User: Which surface of the target, the HTH-type transcriptional regulator CmtR, does this 94-residue minibinder cover?

Target: MLTCEKRESALARLGRALADPTRCRILVALLDDVCYPGELASRLGLTRSNVSNHLSCLRGCGLVVATYEGRQVRYALADAHLARALGELVQVVLAVDTDQPCVDDPAPSKAGTAR

Starting binder: GETISYQDENGIFEMFLDENGKLEGMDYYSQDPNLPPFVHVNFPEPVKVSEKDKEKIVEILKDAKKSKTPEEFVRRLRERLKKYLGVPFTINAQ

Modelled complex:
């Protein structure tokens, strides 16, 4: 596998992960050292199953890792470069009103076709 | 909601109940190289479960843990949960 193709694929995976607002909230919470799934659920107002579903997706994309900590599982961002990049990304000021759709935004069809 | 946890010799199993006591999801984390390191089962429609149902679900997990590959584990888990619960669910395994 070529190195350039691998980098482009990694960026695309990161982009897909960031396209979900809930996954963004989880990633930001991990930056702030909120590491336990139950704590993520309570802090973000999500069900425990919903958090697990998103962590599964983030884990499958290679963005988070889980480690055993006694009887608990602790999550962290998978790479220090990712953590630093996210830390910079959350400070970005967009040159447009975020109420405006992005050119490539699908219509709000991911959660439902207007449902 | 409530989380019910079980630990065995090489893994952690969790059941997630919603505010009405219905099963909305389950996680299994494993250190066994023959099993997936992480499995999430999601029930889009939370499932009413008795204590006997919870015991049966644990039995189904224990049977699936006899698998020799992660793919076999997921297949056995899916088949037996489908047969016992008869409701839609998804399995995400890492």
């Amino acid at each position: 596998m070529l190195t350039c193709e691998k980098r482009e694929s990694a960026l695309a995976r990161l982009g897909r992960a960031l396209a979900d607002p809930t996954r963004c909230r989880i990633l930001v919470a991990l930056l702030d050292d909120v590491c336990y799934p139950g704590e993520l659920a309570s802090r973000l107002g999500l069900t425990r199953s919903n958090v697990s579903n998103h962590l599964s997706c983030l884990r499958g994309c290679g963005l988070v890792v889980a480690t055993y900590e006694g009887r608990q599982v602790r999550y962290a961002l998978a790479d220090a470069h990712l953590a630093r990049a996210l830390g910079e990304l959350v400070q970005v000021v967009l040159a447009v009103d975020t109420d405006q759709p992005c050119v490539d935004d699908p219509a709000p069809s991911k959660a439902g076709t207007a449902r | 909601g409530e989380t019910i946890s079980y630990q065995d010799e090489n893994g952690i199993f969790e059941m997630f109940l919603d505010e009405n006591g219905k099963l909305e999801g389950m996680d299994y984390y494993s250190q066994d190289p023959n099993l997936p390191p992480f499995v999430h089962v999601n029930f889009p429609e939370p499932v009413k479960v008795s204590e006997k149902d919870k015991e049966k679900i644990v039995e189904i997990l224990k049977d699936a843990k006899k698998s020799k590959t992660p793919e076999e584990f997921v297949r056995r888990l899916r088949e037996r949960l489908k047969k016992y619960l008869g409701v839609p669910f998804t399995i995400n395994a890492q």

Expert: Its strands lie across a helical face bearing the target's R48, S49, S52, N53, S56 and R59, and reach the strands and loop carrying Y68, R71, Q72, V73 and Y75. Below, residues numbered 48 to 75 are the target's and all others the binder's. The structures and binding effects, however plausible, are computed and not measured. Each step is compared with the template, the best design so far.

User: What do I12M and D27E do together?

Expert: The pair is predicted to bind more weakly. In the second strand, M12 only grazes the target's Y68, where I12 packs against it. E27, in the third, keeps the salt bridge to R48 and hydrogen bond to S52, but E24 loses its backbone hydrogen bond to S49. Either change could be responsible.

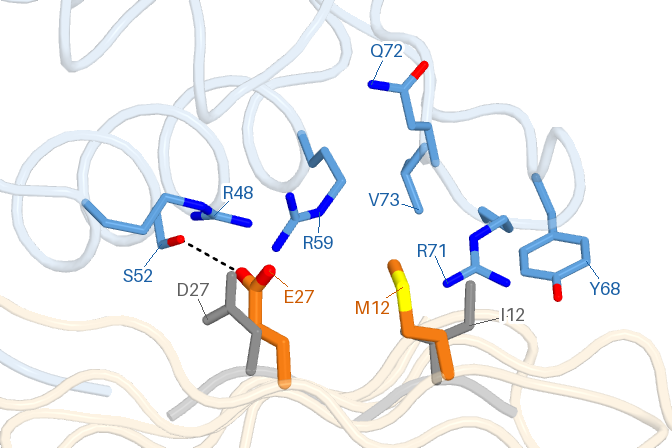
I12M and D27E near target R48, S52 and Y68, with old side chains gray, new ones orange and target residues blue. Only one of the repeated predictions is pictured each time, with dashes for its possible hydrogen bonds; the discussion ignores those that don't recur across predictions.

User: And Q94N, at the binder's C-terminus?

Expert: Predicted affinity increases, and this becomes the template. The shorter amide keeps hydrogen bonding to the target's S56, gives up the G60 backbone, and hydrogen bonds to R59 instead of packing on it. That polar pairing may suit the arginine better.

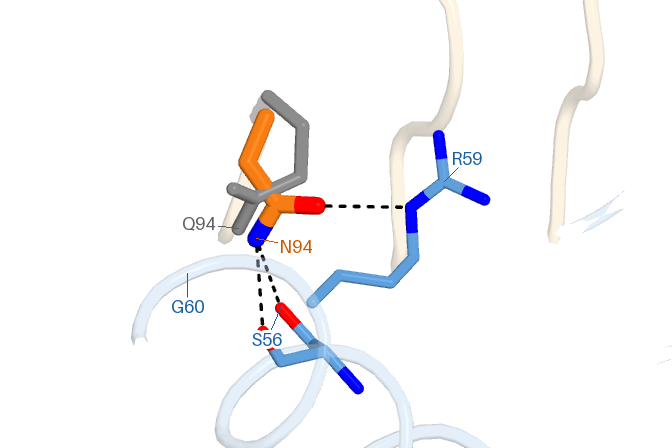
Q94N with target S56, R59 and G60.

User: How does Q31A fare?

Expert: It comes out behind in the prediction. Glutamine in this loop rests against the target's Y68, which alanine hardly reaches, and N94 loses its bond to R59.

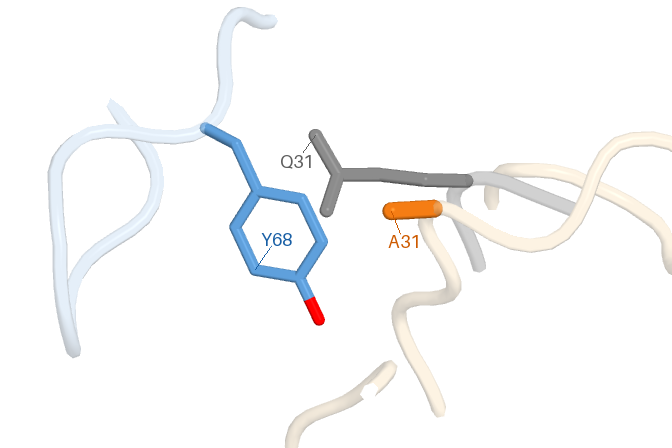
Q31A beside target Y68.

User: What about S30Y with H40G?

Expert: Together they are expected to hurt. Y30 loses the backbone hydrogen bond to the target's Y68. In the fourth strand, H40 hydrogen bonds to S49 and packs against S49, S52 and N53, while glycine makes no lasting contact. E24's bond to S49 goes too. Both sites lose something, so neither takes the blame alone.

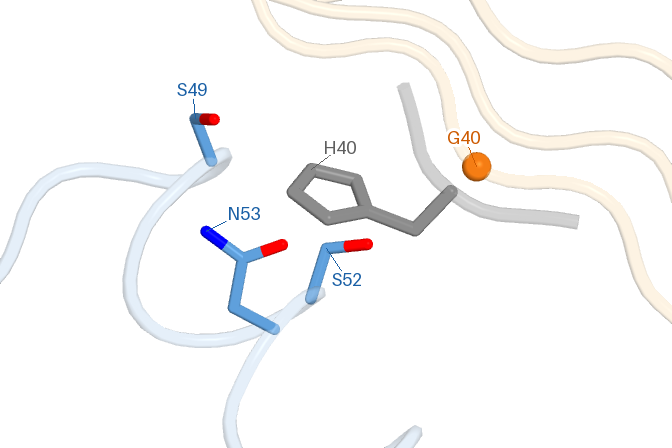
H40G with target S49, S52 and N53.

User: Does V41L matter?

Expert: Predicted affinity is about unchanged, and the template stays. Both side chains at this fourth-strand position merely brush the target's S49, though neighboring H40 drops a hydrogen bond to it.

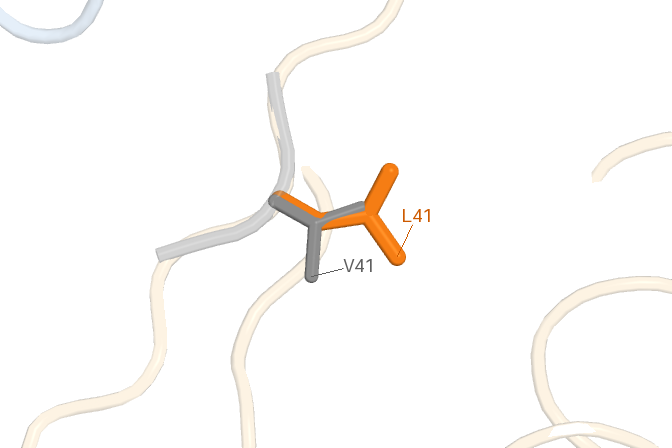
V41L, with no target residue close enough to draw.

User: What happens with I12L and P37W?

Expert: This design is expected to be a weaker binder. L12 keeps the target's R71 and Q72 but leaves Y68. W37, in a loop, packs on R59, while F38 loses that contact and N94 loses bonds to R59 and the S56 backbone. Tryptophan may displace its neighbors, though this step cannot separate the changes.

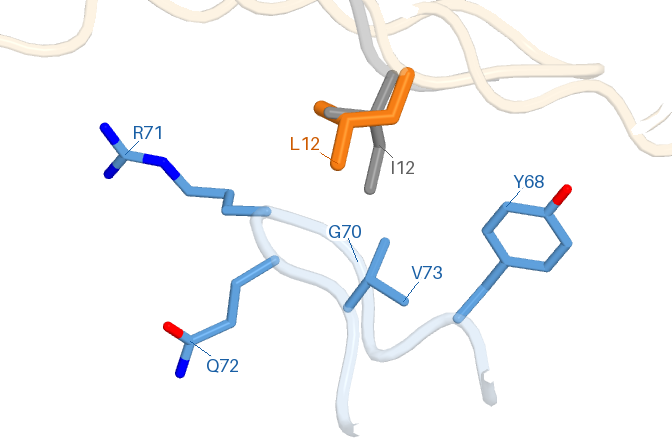
I12L near target Y68, R71 and Q72.

User: And Q7W?

Expert: It is predicted to bind more tightly and joins Q94N in the template. Both residues pack on the target's R71 from the first strand. The partner is unchanged, but a broad indole plausibly offers arginine a better surface, perhaps through cation–π attraction.

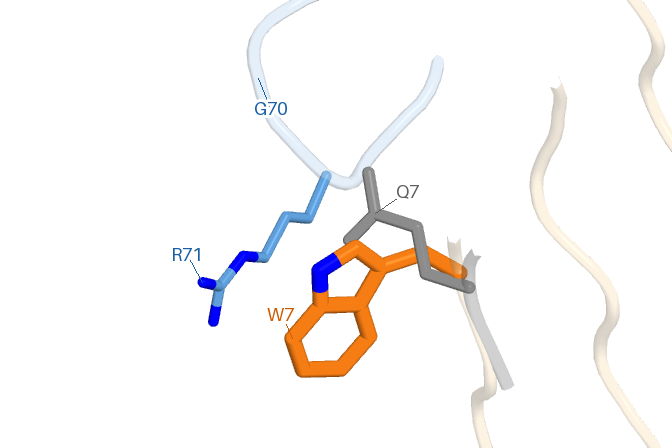
Q7W beside target G70 and R71.

User: What does P37M do?

Expert: Predicted affinity decreases. Methionine packs on the target's R59, which proline scarcely meets, so the contacts do not explain the result.

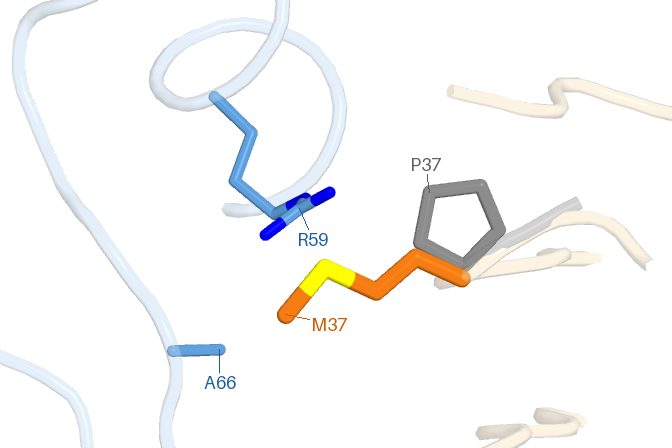
P37M near target R59.

User: How about E14W with D27T?

Expert: The pair comes out far behind in the prediction, with no reliable placement on the target, so new contacts cannot be read. In the template, E14 and D27 form salt bridges with R48 from adjacent strands, and D27 hydrogen bonds to S52. Removing both charges probably costs an anchor, although tryptophan's bulk could also contribute.

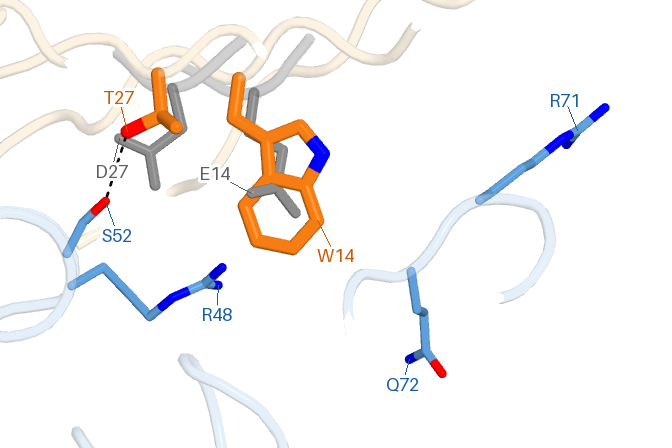
E14W and D27T with target R48, S52, R71 and Q72.

User: What about F16Y?

Expert: It is expected to hurt. From the second strand, phenylalanine packs on the target's R48 and S49. Tyrosine adds a hydrogen bond to R48 but loses S49, suggesting that the hydroxyl shifts the ring from a better position.

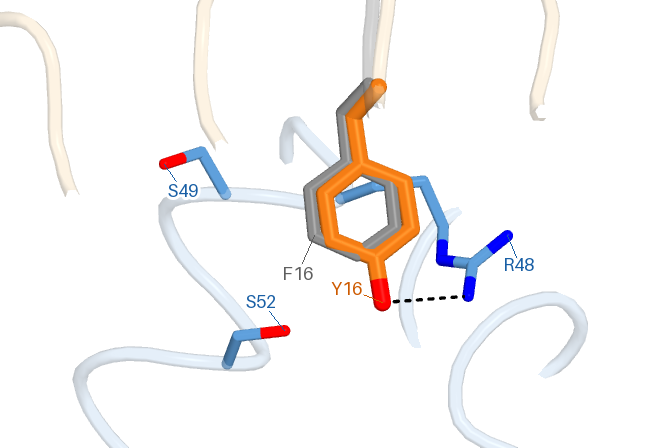
F16Y with target R48, S49 and S52.

User: And F38I?

Expert: That is predicted to bind more weakly. F38, in the fourth strand, covers the target's S56 and R59. Isoleucine reaches only R59, so hydrophobicity alone seems insufficient.

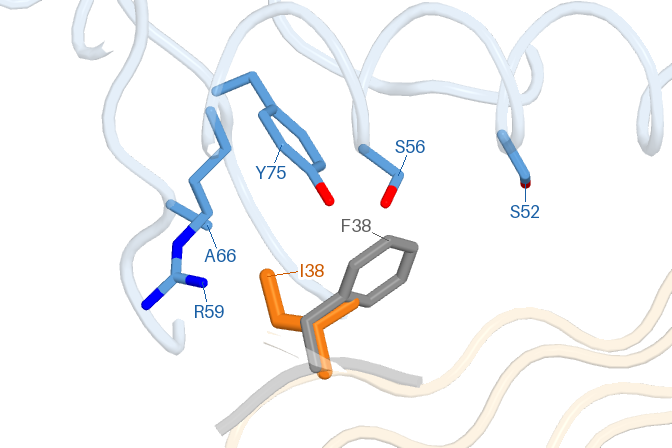
F38I near target S56, R59 and Y75.

User: How does P37E compare?

Expert: It comes out level in the prediction and is not kept. Glutamate gains a salt bridge to the target's R59, while N94 loses its bond to the S56 backbone. The two may offset each other.

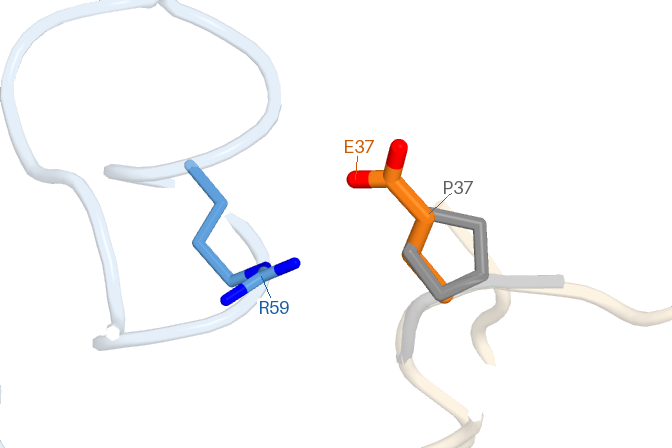
P37E beside target R59.

User: What does F38Q do?

Expert: Predicted affinity decreases sharply. Glutamine still packs on the target's S56 and R59 and adds a hydrogen bond to Y75. Despite some new contacts nearby, H40 and N42 lose bonds to S49, and N94 to R59. Taken with F38I, this suggests that the flat aromatic ring helps seat the strand.

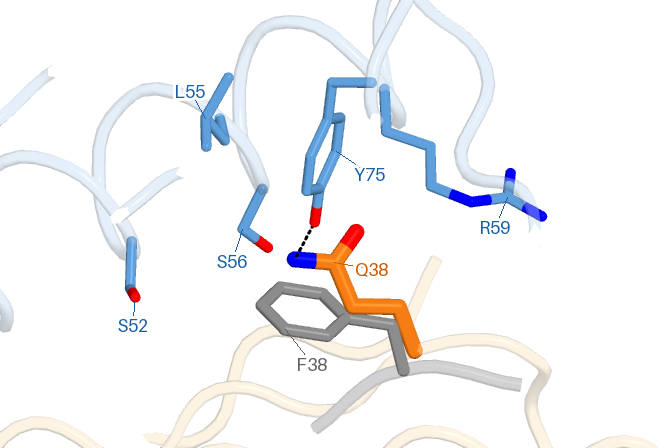
F38Q near target S56, R59 and Y75.

User: And W7E with H40L?

Expert: The result is expected to be a much weaker binder. E7 still packs on the target's R71 and adds a salt bridge. L40 retains S52 and N53 but cannot hydrogen bond through its side chain and leaves S49, while E24 loses its bond there too. Losing the indole, the histidine or both could explain it.

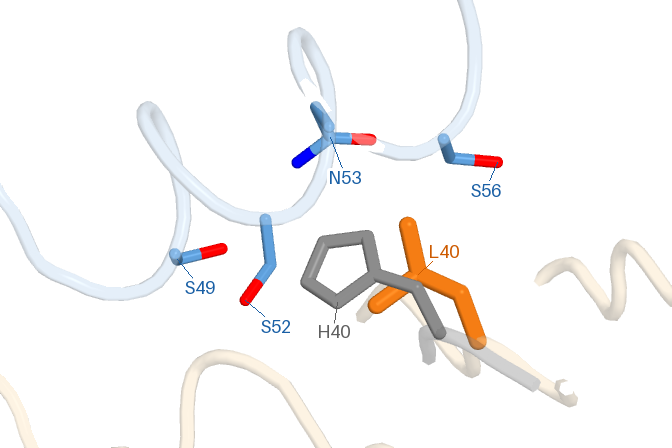
H40L with target S49, S52, N53 and S56.

User: How does Q31A fare with W7 in the template?

Expert: It comes out behind in the prediction again. This time both residues pack on the target's Y68 and make a backbone hydrogen bond to it, so the contacts offer no clear reason.

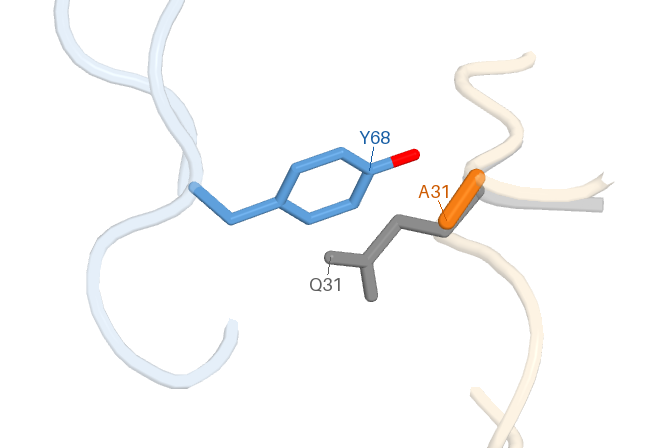
Q31A next to target Y68.

User: What about I12L with N92S?

Expert: The combination is expected to help and becomes the template. S92, in the fifth strand, hydrogen bonds to the target's S56, which asparagine barely reaches. L12 again leaves Y68 while keeping R71 and Q72. Backbone bonding to Y68 moves from Y29 and S30 to D8 and G11, W7 gains G70, and N94 loses a bond to R59. Neither change is tested alone, so the credit belongs to the pair.

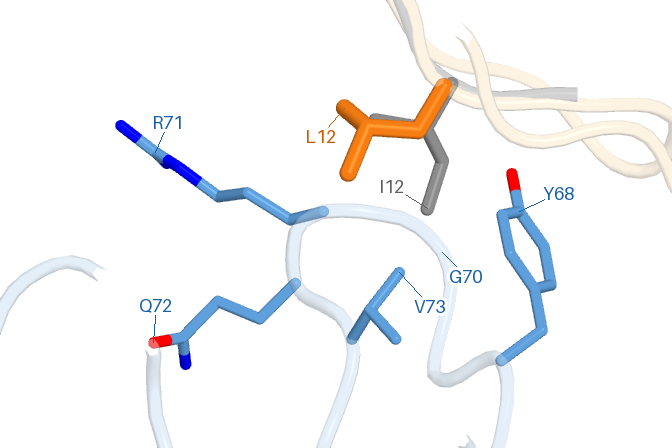
I12L with target Y68, G70, R71, Q72 and V73.

User: Which design is best overall?

Expert: The one carrying Q7W, I12L, N92S and Q94N. It is predicted to bind far more tightly than the start, with a confidently modelled interface.

Final binder: GETISYWDENGLFEMFLDENGKLEGMDYYSQDPNLPPFVHVNFPEPVKVSEKDKEKIVEILKDAKKSKTPEEFVRRLRERLKKYLGVPFTISAN

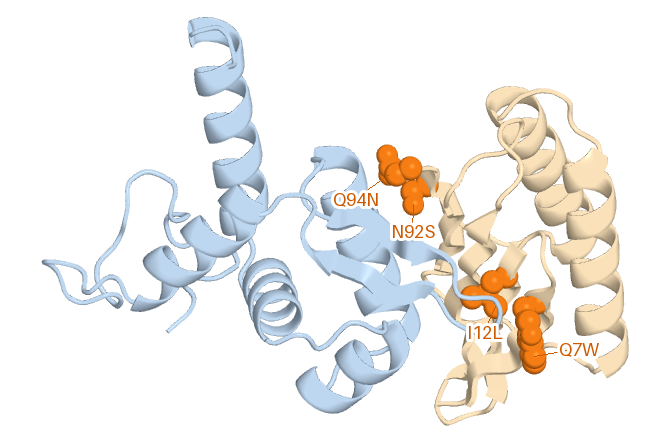
The whole final complex, with the target pale blue, the binder pale orange and side chains that differ from the start as orange spheres.

User: So what does this target want from a binder?

Expert: The predictions favor a different partner for each arginine: acidic E14 and D27 with aromatic F16 at R48, phenylalanine 38 across S56 and R59, and tryptophan 7 on R71. They favor polar groups along the helix, with H40, N42 and the E24 backbone at S49, and the short side chains of S92 and N94 at S56. On the target's strands and loop, the best model has Q31 on Y68, Y29 on V73 and Y75, and L12 on R71 and Q72.

They argue against removing both acids, replacing the ring at 38, adding a hydroxyl at 16, trimming Q31 or placing large hydrophobic residues at 37. Both designs lacking H40 also fall behind, though each carries another change. An added salt bridge or hydrogen bond is no guarantee of higher predicted affinity, especially when established contacts are lost in exchange.